Target, a carrier domain-containing protein from Desulfovibrionaceae: MEKIVNKILAEYAELGADFDNSTPFIELGGWDSLKHVRFILDLEKELKIRMTPEQLIACTSVENTISAIKL

Starting nanobody: EVQLQASGGGLVQAGGSLRLSCAASGRTISNYIMAWFRQAPGKEREFVTAIYWPFGVASYTDSVKGRFTISRDNAKNTVYLEMNSLKPEDTAVYYCATPRGPPGLLFRRPEKYDYWGQGTQVTVSS

The site was mostly helical, with a largely nonpolar stretch around target L56, I57 and A58. Target S33, H36 and V37 lay on one side, N64, S67 and A68 on the other, and acidic E54 nearby. The binder's CDR2 covered the H36 side and its CDR3 the S67 side, and both reached I57.

Residues are numbered sequentially along each chain, not by an antibody scheme. All mutations were in the binder, and each variant was compared with the reference, the best design up to that point. The structures and binding effects are computed estimates that experiments would have to confirm.

## Round 1: N31H

Binder N31, in CDR1, grazed target I26. The N31H variant showed essentially unchanged predicted binding. Histidine packed more fully on I26, but this peripheral contact apparently added little, and it was not kept.

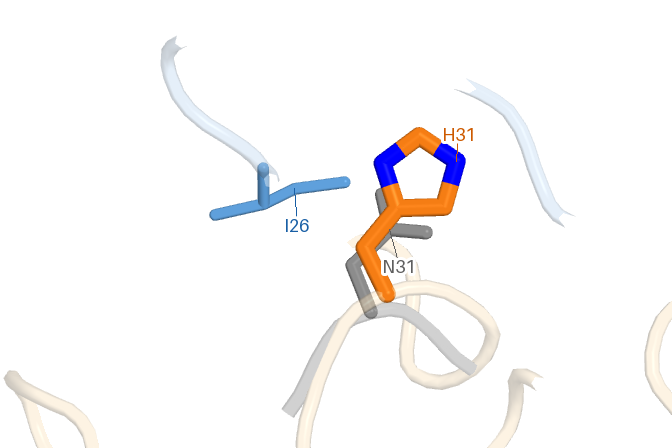
N31H beside target I26, with the old side chain in gray, the new one in orange and target residues in blue. In every panel, a dashed line is a polar contact in that particular model; the description keeps to bonds found in a majority of the models.

## Round 2: P54G

Binder P54, in CDR2, rested on target S33 and H36. With P54G, the modelled complex was likely about as tight as the reference. Glycine only brushed target S33 and V37, suggesting that the proline ring had contributed little. The reference stood.

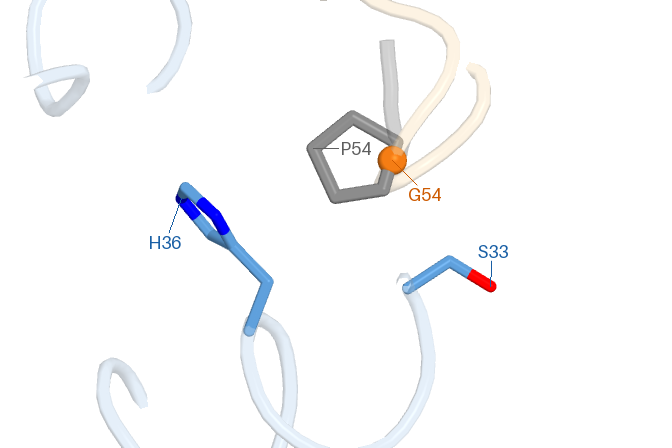
P54G with target S33 and H36.

## Round 3: Y52L

Binder Y52, in CDR2, lay against target I57 and T60. Y52L impaired predicted binding and was dropped. The variant could not be placed reliably, but leucine may have lacked the reach and flat face of the aromatic ring.

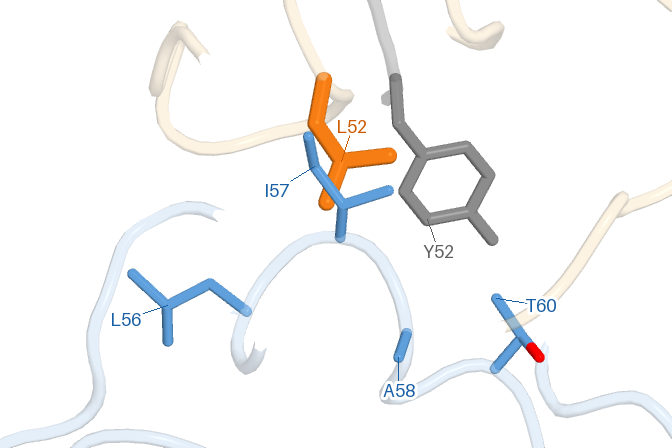
Y52L with target L56, I57, A58 and T60.

## Round 4: F55Y/A58L/G104E

In CDR2, binder F55 packed on target V37, I40 and L56, and binder A58 skimmed target P53. In CDR3, G104 lightly touched target A58, T60 and N64. The combination was predicted to be unfavorable for binding and was discarded. No dependable pose emerged. A hydroxyl among nonpolar residues could have been costly, but the three effects could not be separated.

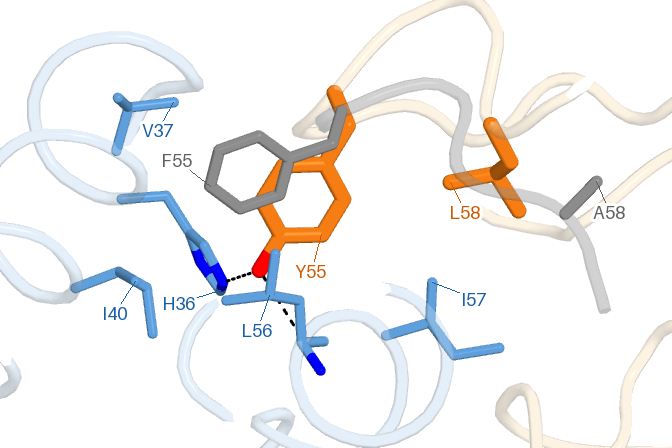
F55Y and A58L with target H36, V37, I40, L56 and I57.

## Round 5: F55I

This round changed only binder F55, the ring against target V37, I40 and L56. The F55I variant showed better predicted binding and became the reference. Isoleucine packed on target H36 and V37. A compact, branched hydrophobe probably fitted this helix surface better than a broad ring.

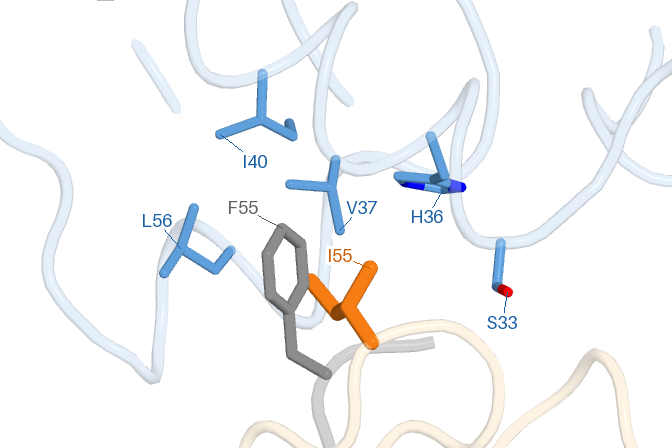
F55I with target S33, H36, V37, I40 and L56.

## Round 6: S59D/P102N/F107E

Binder S59, in CDR2, hydrogen-bonded to target E54. In CDR3, P102 contacted target P24 and T60, and F107 covered target E54 and I57. The mutant complex was predicted to be far looser, so the reference stayed. Its geometry was uncertain, but two new carboxylates near E54 plausibly caused repulsion, and nonpolar packing may also have been lost.

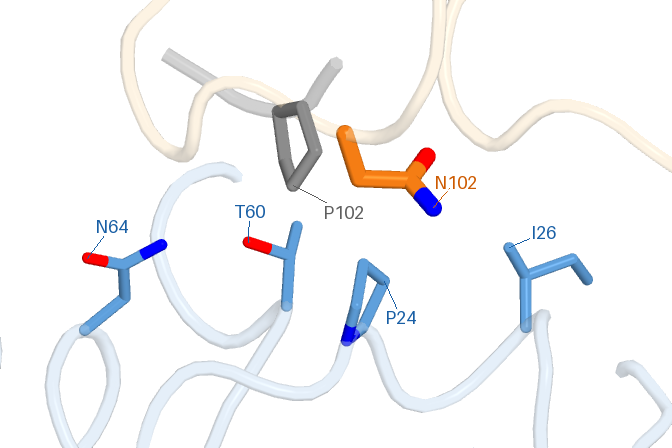
P102N with target P24, I26, T60 and N64.

## Round 7: P54F

In the reference, binder P54 made only glancing contact with target S33 and H36. P54F hardly moved predicted binding and was not adopted. The ring spread across target I26, W31, D32, S33 and H36. Target I57 meanwhile gained packing from binder I33 and lost it from binder V57. The contacts did not explain why the broader footprint brought no benefit.

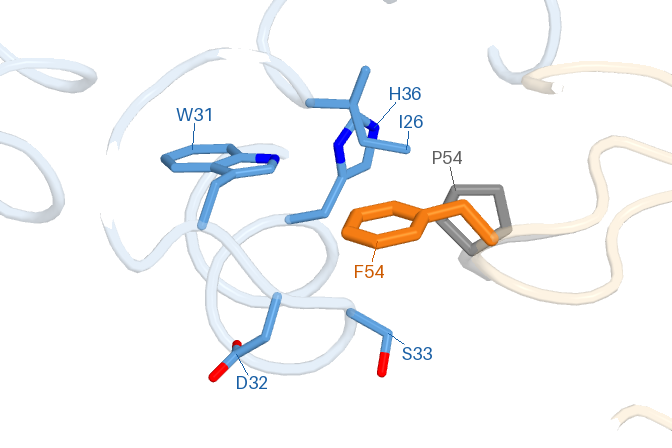
P54F with target I26, W31, D32, S33 and H36.

## Round 8: N31F/L105I/F107M

Binder N31 brushed target I26, and F107 lay on target E54 and I57. Binder L105, in CDR3, reached target A58, S67, A68 and L71. The set was strongly unfavorable for computed binding and was rejected. With no trustworthy pose, the cause stayed open. All three replacements were hydrophobic, so nonpolar character alone was evidently not enough.

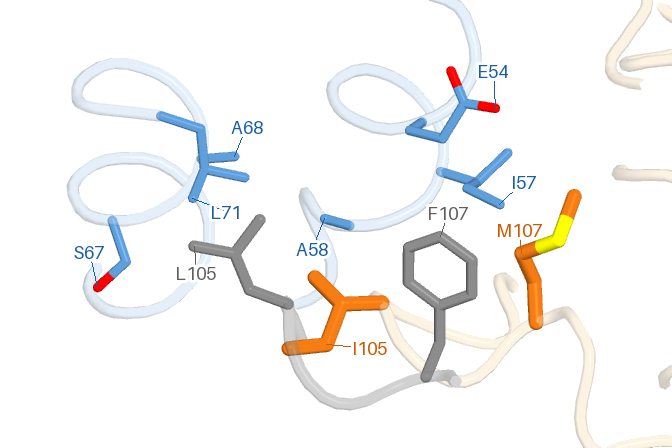
L105I and F107M with target E54, I57, A58, S67, A68 and L71.

## Round 9: P54N/I55Y/A58L

Binder I55 sat on target H36 and V37. Binder P54 just reached target S33 and H36, and binder A58 just reached target P53 and I57. This variant showed much poorer predicted binding and was set aside. As in round 4, tyrosine at 55 and leucine at 58 accompanied an unresolved pose, making both suspects without isolating either.

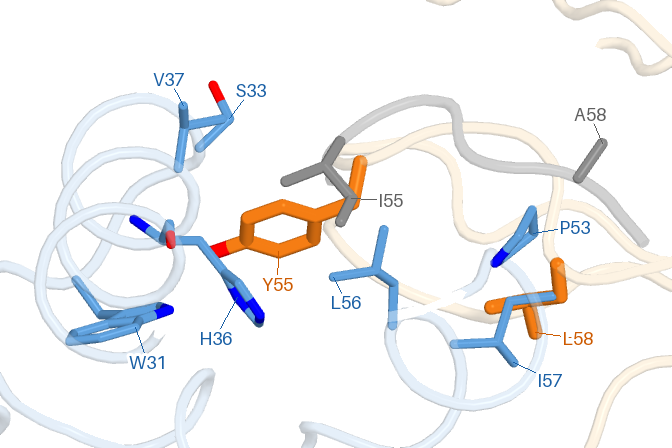
I55Y and A58L, laid onto the earlier design's pose, with target W31, S33, H36, V37, P53, L56 and I57.

## Round 10: L105P

Binder L105 extended over target A58, S67, A68 and L71. With L105P, the modelled complex was likely far tighter, and it became the reference. Proline packed on target A58, N64 and S67. Nearby, binder P103 gained packing on target I57 and T60 and a backbone hydrogen bond to T60. Because proline restricts the backbone, it probably held CDR3 in a shape that seated P103.

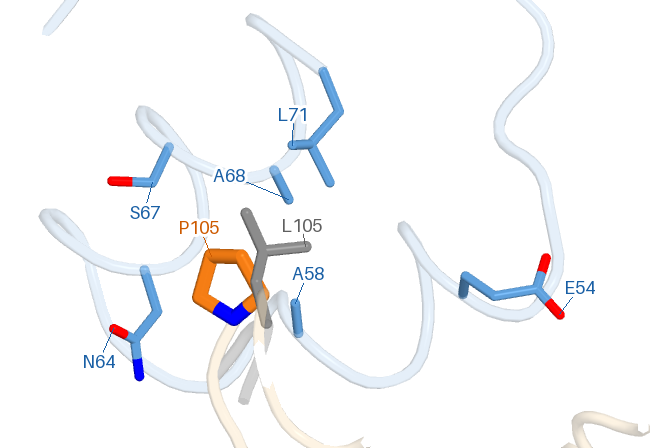
L105P with target E54, A58, N64, S67, A68 and L71.

## Round 11: V57I/P102N/R108N

Binder V57, in CDR2, contacted target P53, L56 and I57. In CDR3, P102 lay on target P24 and T60, and R108 on target E54. Together the mutations severely impaired predicted binding and were not kept.

The new isoleucine lost target P53, and N108 made no lasting contact. N102 hydrogen-bonded to target T60 and N64 but left P24. Binder I55 shifted from target L56 toward S33, Y52 left target H36, and S59 gained packing on target I57 while P103 lost it. The new hydrogen bonds apparently could not offset the disturbed packing.

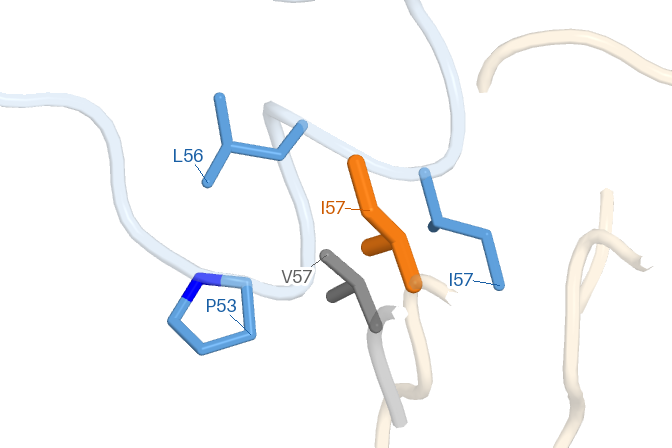
V57I with target P53, L56 and I57.

## Round 12: I55V/G104F/P105L

Binder I55 now packed on target H36, V37 and L56. Binder G104 skimmed target A58 and N64, and P105 rested on both and on S67. The trio was predicted to be highly unfavorable and was dropped. No reliable pose was obtained. Undoing round 10's proline was a likely contributor, though the smaller valine or bulky phenylalanine may also have mattered.

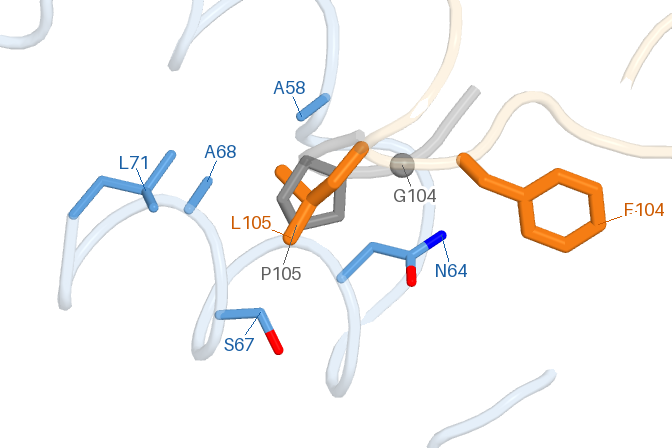
P105L and G104F with target A58, N64, S67, A68 and L71.

## Round 13: I33F

Binder I33, in CDR1, lightly contacted target I57. The I33F variant showed far poorer predicted binding, leaving the reference in place. Phenylalanine packed on I57, but binder I55 lost target L56, and binder S59 lost both its hydrogen bond and its packing with target E54. The larger ring may have nudged CDR2 out of position.

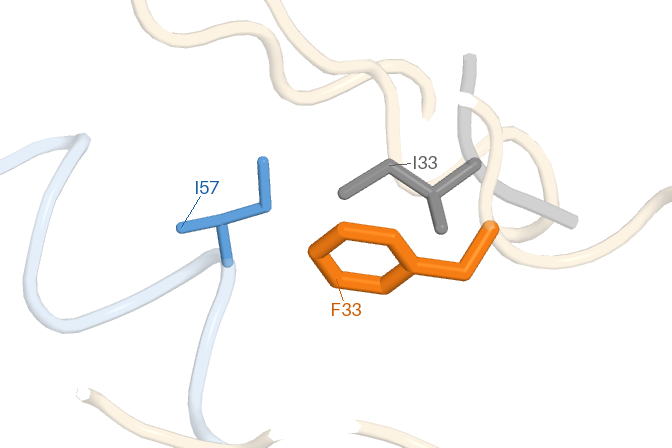
I33F with target I57.

## Round 14: P54F/A58K/G104S

Binder P54 now formed a backbone hydrogen bond to target S33. Binder A58 grazed target P53 and I57, and G104 grazed target A58 and N64. The mutant complex was predicted to be far tighter, and all three mutations entered the reference.

F54 again covered target I26, W31, D32, S33 and H36, while K58 and S104 stayed marginal. Binder Y52 lost target H36, and R108 lost target E54. The ring supplied the most visible new packing, yet P54F alone had been neutral in round 7. It may have needed P105 or its companion mutations, so the gain could not be assigned to it alone.

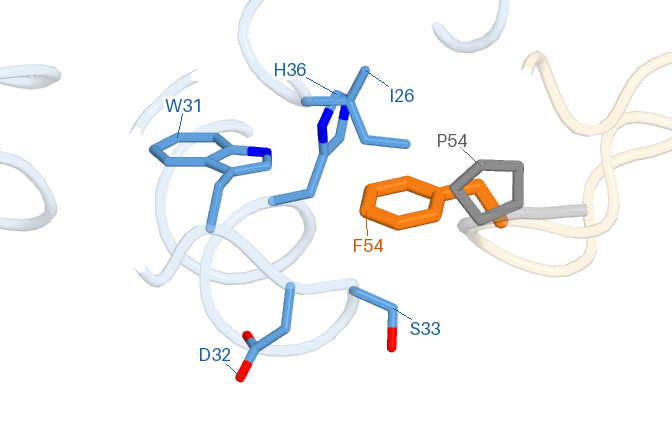
P54F with target I26, W31, D32, S33 and H36.

## Round 15: F107Y

Binder F107 packed against target E54 and I57. F107Y sharply impaired predicted binding and was discarded. Tyrosine kept both contacts, and binder R108 gained a salt bridge to E54, although binder S59 lost its packing there. These shifts hardly explained so large a drop; partly burying the hydroxyl may have been costly.

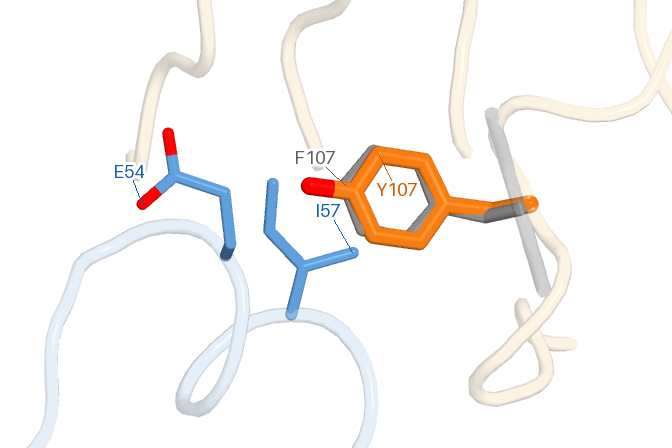
F107Y with target E54 and I57.

## Round 16: I55F

Binder I55 lay against target H36 and V37. I55F, which restored the starting residue, was very unfavorable for predicted binding and was rejected. The pose was uncertain, but the result agreed with round 5 and suggested a poor fit for the ring, perhaps worsened by neighboring F54.

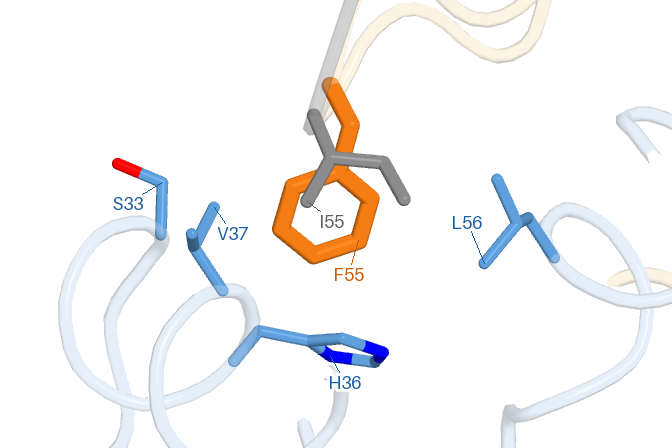
I55F with target S33, H36, V37 and L56.

## What the predictions favor

The best design came from round 14 and carried P54F/F55I/A58K/G104S/L105P. It was predicted to bind far better than the start, with a confidently modelled interface.

Final nanobody: EVQLQASGGGLVQAGGSLRLSCAASGRTISNYIMAWFRQAPGKEREFVTAIYWFIGVKSYTDSVKGRFTISRDNAKNTVYLEMNSLKPEDTAVYYCATPRGPPSPLFRRPEKYDYWGQGTQVTVSS

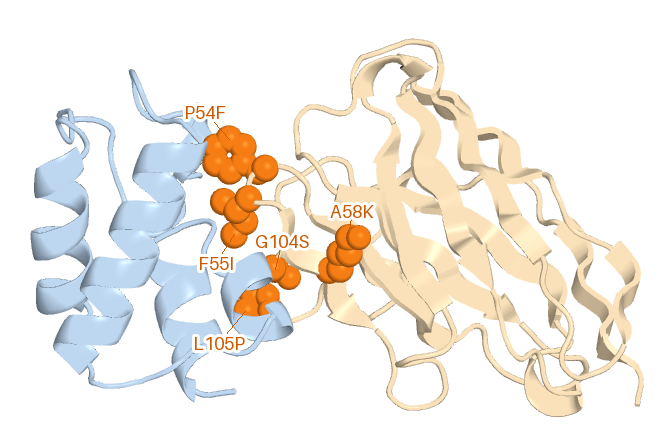
The final complex, with the target in pale blue, the binder in pale orange and side chains that differ from the start as orange spheres.

The predictions favored mostly nonpolar packing around target I57, supplied by binder Y52, V57, P103 and F107. Single mutations supported tyrosine over leucine at binder 52, phenylalanine over tyrosine at 107, and isoleucine over phenylalanine at 55, facing target H36 and V37. Proline at binder 105 suited target A58, N64 and S67, and went with a backbone hydrogen bond from P103 to target T60.

With less direct support, the models favored a binder phenylalanine at 54 spanning target I26 to H36, alongside K58 and S104. They also favored keeping binder P102 against target P24 and T60, and a small hydrogen-bond donor, S59, at target E54. They argued against an aromatic ring at binder 33 or 55, an added hydroxyl at 107 and, more tentatively, acidic side chains near target E54.